Substitutions in a minibinder designed against YceD

The target was YceD, the large ribosomal RNA subunit accumulation protein of Pseudomonadota. The site centred on a helix bearing both acidic and hydrophobic side chains, together with the loop that follows it and the neighbouring strands.

Target sequence: MSEQAVIDNLDFARNGRVIRGTAPLAGFPRLQDSLLSNQGALNYTLSGKTGAKGEPLLICSIDGKLVLQCQRCLEALEYPLHVESRLRLVQGATQFDDLDDGDEEVDSIPVSAEMDVLALVEDEILLSLPISPLHPPELCLGKGVEKPVNEKGNNPFGVLAALKVK

Starting binder, 67 residues in three helices: SEEYKEEIRELYLRLIERMSEYFSEEEKERAEKLLERMISINHLFLIKRAEKQFIEYFEEIRERRRQ

A model of the two together, with the target as the first chain:
């Protein structure tokens, strides 16, 4: 139907609907900066479900392959992508502060009558990417170019502890 | 909201700059790239997950310094 599937995500979840698709990598604009090649496509499935407490859920599954840049040798790294994400739909949560109810183990997204499915898929891809993609060590024999900073310096880890903001 | 994303961007850019003496140039560029990935997330609720990943990168750098 539409180039972008747009759904009422609460209705979708409550009726147990399913969307399956194949999307070209070139069609994910935010992903392009992470890819060395945008050739190929990913398969995705979005499923509506009701959780054990009756809460509306979406299950997002994504499968395929990406070509990332190895952060050691800077050459191409084939990366098999397998994502399964469970998302709770929350009401009235257009304001970010209303979502911090202490349930950090379950990802949440707001109820929306017009949710863009491919935008959600792209979010999930971005969130699944390795922080530092690396070949297995035996395939990437280049000398590590990052020299350690002297450990007697400041403790950057202490600054991270102060980041319990917002 | 875009104001929240801008606050996050400013906060973490200052963090990267404060720690830049302890990062290689490549590590600094990577941190900036990861920050852009985080603020590109459309669903603001999911930004918490990206923020945890971003912070884990600094932990990864700390581990490299021990090796």
């Amino acid at each position: 139907m539409s180039e972008q599937a747009v759904i009422d995500n609460l209705d979708f979840a409550r009726n147990g609907r399913v969307i399956r698709g194949t999307a070209p990598l070139a069609g994910f604009p935010r992903l392009q900066d992470s890819l060395l090649s945008n050739q190929g496509a990913l398969n995705y499935t979005l499923s509506g479900k009701t959780g054990a407490k009756g809460e509306p859920l979406l299950i997002c599954s994504i499968d395929g392959k990406l070509v990332l840049q190895c952060q050691r040798c800077l050459e191409a790294l084939e990366y098999p992508l397998h994502v399964e994400s469970r998302l709770r739909l929350v009401q009235g949560a257009t304001q970010f502060d209303d979502l911090d109810d202490g349930d950090e183990e379950v990802d949440s997204i707001p109820v929306s009558a017009e949710m863009d499915v491919l935008a959600l898929v792209e979010d999930e891809i971005l969130l699944s990417l390795p922080i530092s993609p690396l070949h297995p060590p035996e395939l990437c024999l280049g000398k590590g170019v990052e020299k350690p900073v002297n450990e007697k310096g400041n403790n950057p880890f202490g600054v991270l502890a102060a980041l319990k903001v917002k | 909201s875009e104001e929240y994303k801008e606050e996050i961007r400013e906060l973490y850019l200052r963090l990267i700059e404060r720690m830049s003496e302890y990062f290689s140039e490549e590590e600094k560029e990577r941190a900036e790239k990861l920050l852009e990935r985080m603020i590109s997330i459309n669903h603001l609720f999911l930004i918490k997950r990206a923020e945890k990943q971003f912070i884990e990168y600094f932990e990864e750098i700390r581990e490299r310094r021990r090796q």

All structures here were models, and every verdict on whether a substitution helped, hurt or made no difference came from computation, not experiment. Each step modified the best design so far, called the reference, and was compared with it. Substitutions always refer to the binder.

The first step, K33I+E60S+R64K+R65K, ranked lower than the starting design. In the binder's second helix, Lys33 had hydrogen-bonded to the backbone of target Asp33. In its third, Glu60 and Arg64 had bonded to target Ser132, while Arg65 lay against target Pro148 and Val149. The variant could not be placed reliably, so the loss of these contacts was only a possible explanation.

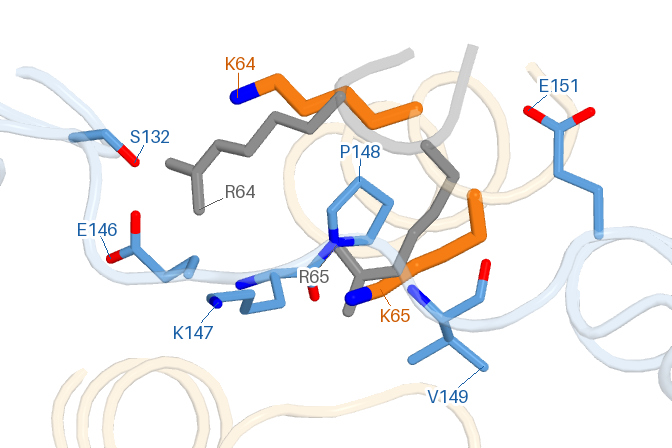
R65K and R64K overlaid on the earlier pose near target Ser132, Pro148 and Val149, with old side chains in gray, new ones in orange and target residues in blue. Only one of the repeated predictions is pictured each time, with dashes for its possible hydrogen bonds; some don't hold up in repeat predictions, and the text doesn't count them.

N42E+K48P+A50L+Q53R came out ahead in the prediction and became the reference. In the loop between the binder's second and third helices, Glu42 kept the backbone hydrogen bond to target Asp123 and added a salt bridge to target Arg30. In the third helix, Leu50 rested on target Leu127, which alanine had only grazed, and Pro48 made no lasting contact. Arg53 bonded to the backbone of target Leu127 and Leu129, where glutamine had bonded only to the former. The binder also shifted, bringing its Leu34 onto target Ile131, so no single substitution could be credited.

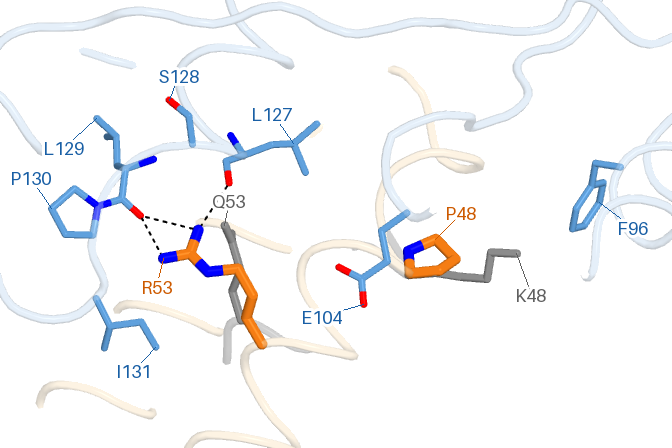
Q53R and K48P, with target Phe96, Leu127, Leu129 and Ile131.

R53N was predicted to bind far worse and was dropped. The hydrogen bonds to the backbone of target Leu127 and Leu129 disappeared, the pose moved, and asparagine merely brushed target Leu127 and Ile131. It was probably too short to reach carbonyls that arginine's long side chain could satisfy.

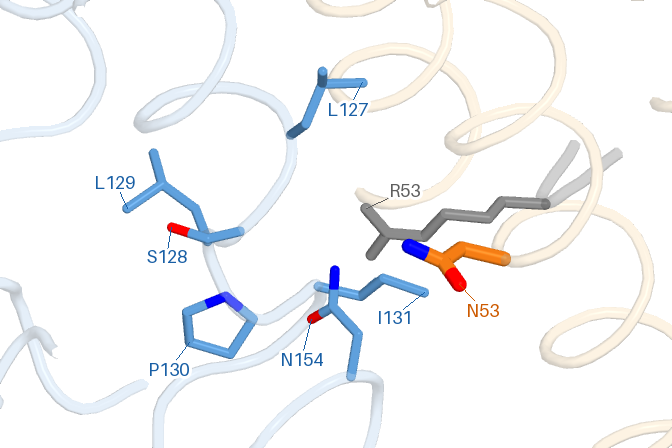
R53N beside the target segment from Leu127 to Ile131.

Next, L11K+E26P outperformed the reference in silico and was carried forward. Neither position, in the first and second helices respectively, held a steady target contact before or after. Proline can suit the start of a helix, but the contacts did not explain the gain. Indeed, the salt bridge from binder Glu42 was absent in this model.

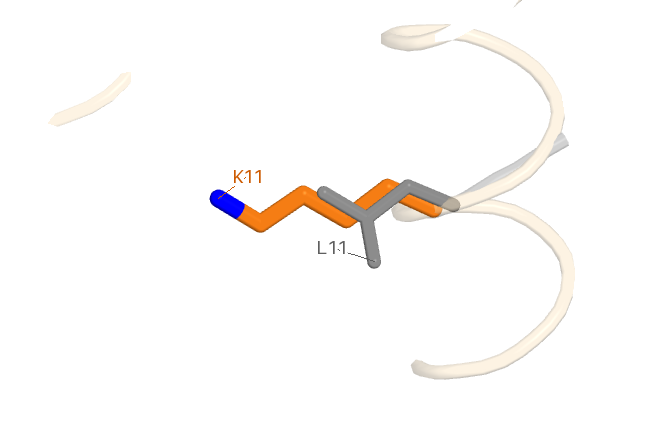
L11K, with the old binder overlaid on the new pose and no target residue near enough to draw.

R37S+F45L fell far behind in the prediction. From the binder's second helix, Arg37 had hydrogen-bonded to the backbone of target Leu126, Leu129 and Pro130, whereas serine scarcely reached the surface. In the third helix, Leu45 stayed against target Ser108 and Ile109 and exchanged Val90 for Phe96. Losing the arginine seemed the likelier cause, although the pair was not separated.

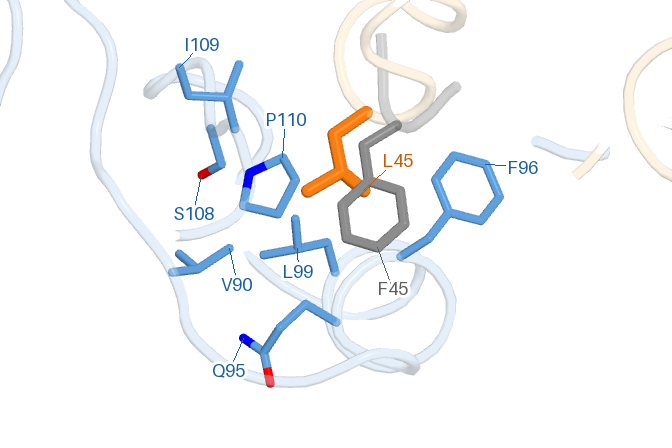
F45L among target Val90, Phe96, Ser108 and Ile109.

E27D+S40P also ranked far lower, and gave no trustworthy pose. Binder Glu27 had no regular partner on the target, but the backbone of Ser40, at the end of the second helix, had bonded to target Arg30. Proline restricts the backbone and lacks an amide hydrogen, so it may have distorted the turn into the binder's loop.

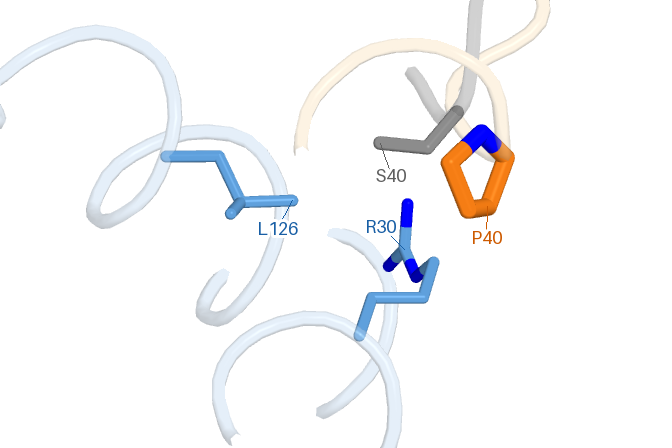
S40P overlaid on the earlier pose, near target Arg30 and Leu126.

F45S was predicted to bind better and gave the new reference. Phenylalanine had lain against target Val90, Ser108 and Ile109. Serine instead hydrogen-bonded to the backbone of target Ser108, and the binder shifted. This strand apparently suited a small polar partner better than an aromatic ring, despite the hydrophobic contact given up.

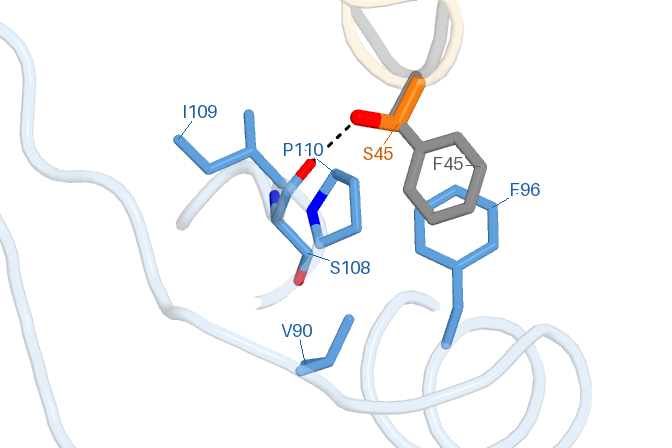
F45S with target Val90, Ser108, Ile109 and Pro110.

E59R ranked about level with the reference and was not kept. The pose moved, but neither side chain at this third-helix position engaged the target steadily, which probably explained why reversing the charge mattered so little.

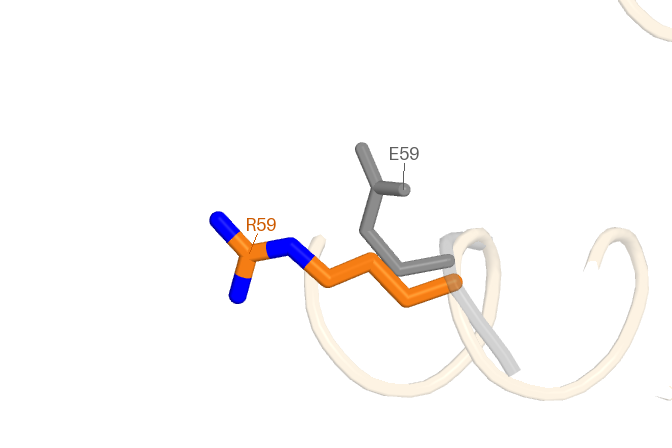
E59R, with the old binder overlaid on the new pose and no target residue within drawing range.

F23L+E25M+I41Q+E42I underperformed by a wide margin in silico, leaving the binder's placement uncertain. Binder Phe23 and Glu25 had made no persistent target contacts. In the loop, however, Ile41 had nestled against target Asp123, Leu126 and Leu127, and Glu42 against target Arg30. Putting a polar group by the leucines and a hydrophobic one by the arginine plausibly mismatched both surfaces.

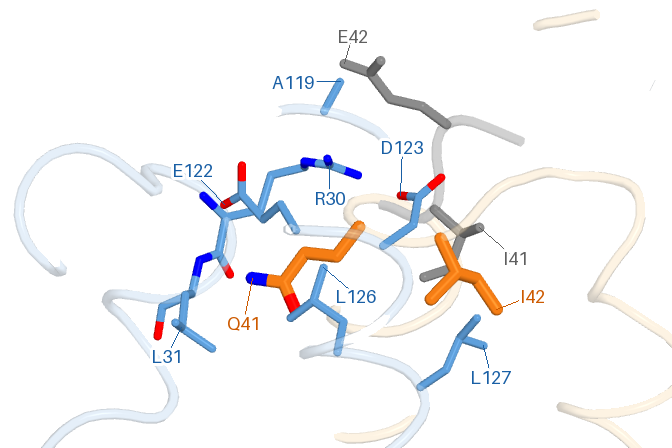
I41Q and E42I overlaid on the earlier pose, with target Arg30, Asp123, Leu126 and Leu127.

With R49W+Y57F, both in the third helix, the design ranked far lower. Binder Arg49 had formed salt bridges with target Asp107 and Glu124, and tryptophan retained only the contact with target Leu127. Phe57 sat on target Ile131 as tyrosine had. The likelier cost was therefore leaving the two acids without their positive partner.

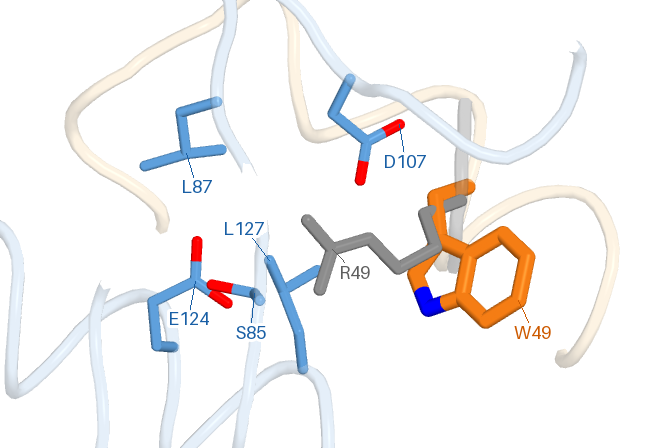
R49W near target Asp107, Glu124 and Leu127.

E25M+I41A came out far behind in the prediction, again without a dependable pose. Binder Glu25 had no steady contact to lose, while alanine removed most of the side chain that had met target Leu126 and Leu127. Both replacements of binder Ile41 thus suggested a need for hydrophobic bulk, with the caveat that both came with E25M.

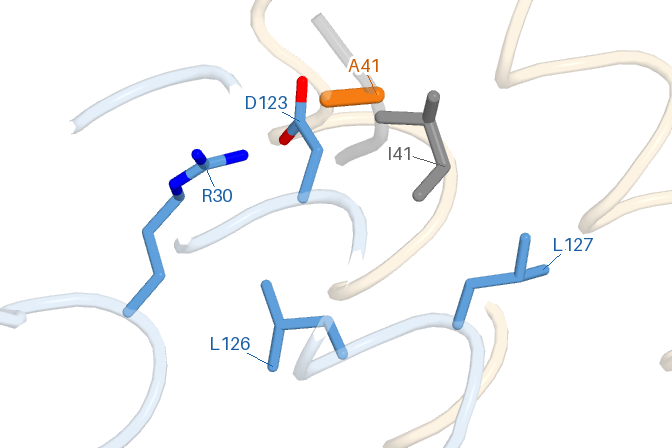
I41A with target Arg30, Asp123, Leu126 and Leu127.

S40A left predicted binding essentially unchanged, and the reference kept its serine. Alanine preserved both the packing and the backbone hydrogen bond with target Arg30. Set beside the proline variant, this suggested that main-chain geometry counted for more here than the hydroxyl.

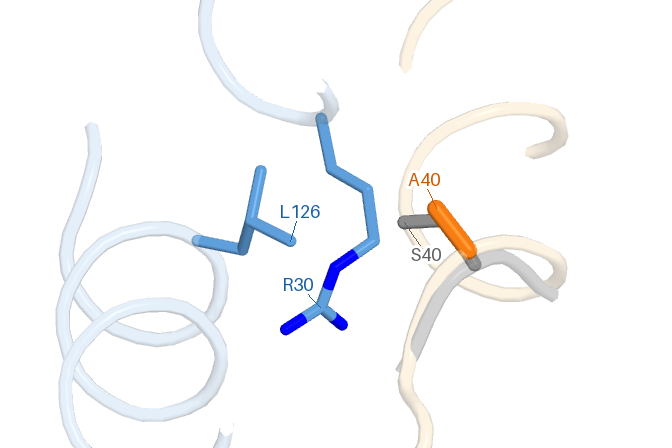
S40A beside target Arg30 and Leu126.

The following step, E25I+L34V, ranked higher, and both second-helix substitutions entered the reference. Binder Val34 met target Ile131 as leucine had, and position 25 still had no stable partner. The smaller side chain may have fitted more comfortably, but the contacts offered no clear reason for the gain.

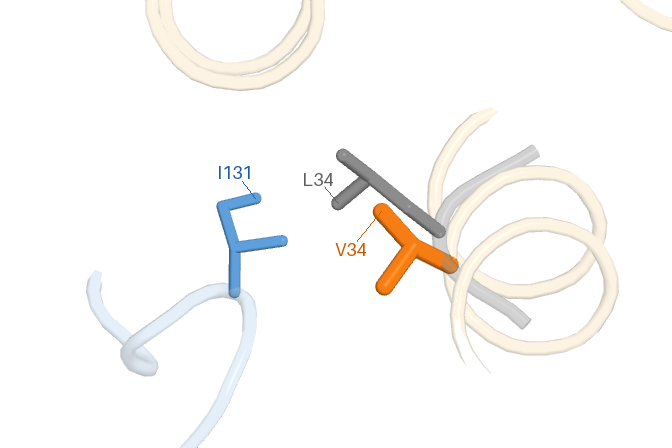
L34V next to target Ile131.

V34S+R37F+E42P+R49K was predicted to bind far worse and docked differently. Binder Ser34 still touched target Ile131, but Phe37 lay on target Leu126 and Leu127 without arginine's hydrogen bonds. Pro42 met target Pro110, giving up glutamate's links to target Arg30 and Asp123. Lys49 kept the salt bridge to target Asp107 but lost Glu124 and Ser85. Several polar anchors went at once, and their individual costs could not be separated.

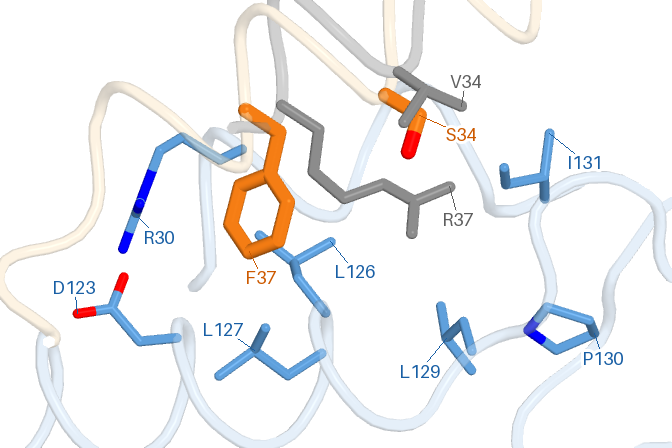
R37F and V34S, with target Leu126, Leu127, Leu129, Pro130 and Ile131.

L50W underperformed in silico and was set aside. By now binder Leu50 only skimmed target Leu126, Leu127 and Ile131, and tryptophan only skimmed Leu127. The telling change lay elsewhere: binder Arg37 lost its bonds to the target backbone and turned to target Ser34. The bulky ring probably disturbed that network indirectly, and a new contact between binder Met38 and target Leu127 apparently did not compensate.

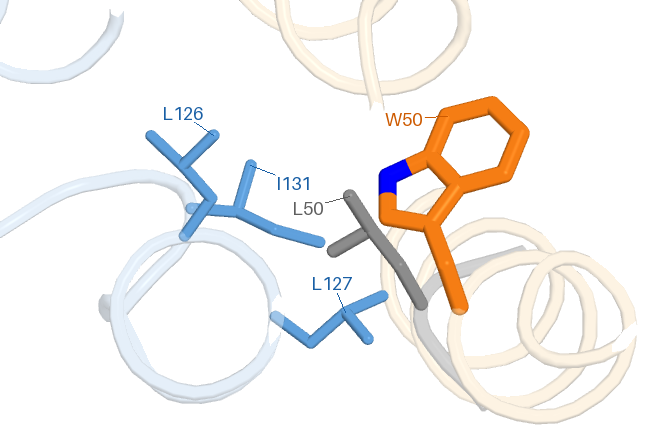
L50W near target Leu126, Leu127 and Ile131.

R30W+R53L ranked lower as well. In the binder's second helix, Trp30 gave up a hydrogen bond to target Gln71 but gained one to the backbone of target Ile131, plus contact with Pro133. Binder Leu53 still leaned on target Ile131, but its side chain could not bond to the backbone of Leu127 and Leu129. Binder Arg37 also lost part of its network. These polar losses probably outweighed the added packing.

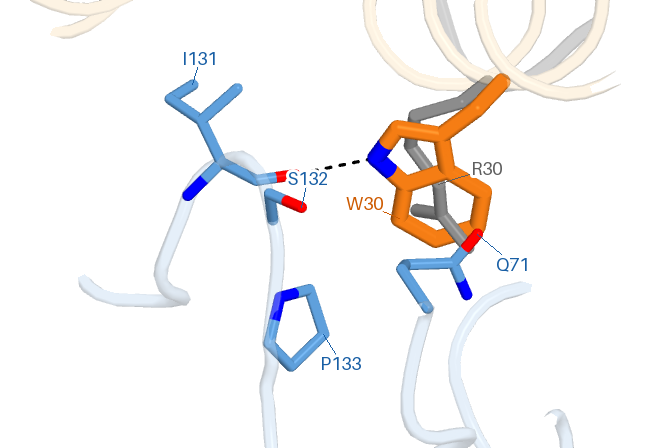
R30W with target Gln71, Ile131, Ser132 and Pro133.

F54M came out about even in the prediction and was not adopted. Both side chains at this third-helix position only grazed target Ile131, consistent with a peripheral role. A new contact between binder Tyr57 and target Ser132 brought no evident benefit.

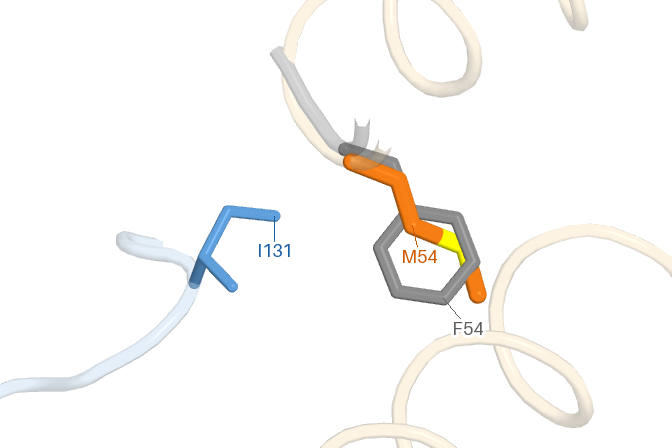
F54M near target Ile131.

The best design overall was the reference established by E25I+L34V, carrying L11K+E25I+E26P+L34V+N42E+F45S+K48P+A50L+Q53R. It ranked far higher than the starting binder, and its interface was modelled with confidence.

Final sequence: SEEYKEEIREKYLRLIERMSEYFSIPEKERAEKVLERMISIEHLSLIPRLEKRFIEYFEEIRERRRQ

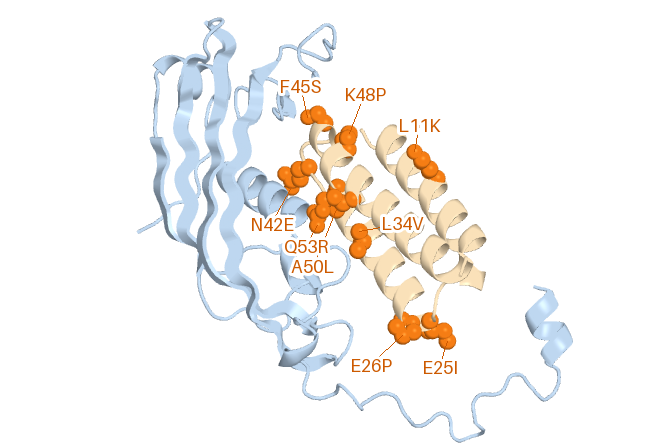
The final complex, with the target in pale blue, the binder in pale orange and side chains that differ from the start as orange spheres.

Taken together, the predictions favored a hydrophobic centre ringed by long polar side chains. Binder Ile41 and Leu46 covered target Leu127 and its surroundings, while Val34 and Tyr57 met target Ile131. Arginines at binder positions 37 and 53 reached the target backbone between Leu126 and Pro130, and another at 49 paired with target Asp107 and Glu124. In the binder's loop, Glu42 and His43 bonded to target Asp123, with the glutamate also matching target Arg30, though His43, like Leu46, was never varied. At binder position 45, serine was preferred to phenylalanine beside the target strand.

The predictions most directly disfavored a short asparagine at binder position 53 and a bulky tryptophan at 50. On the less certain evidence of combined substitutions, they also argued against replacing the arginines at 37 and 49, making position 41 small or polar, or putting proline at 40 or 42.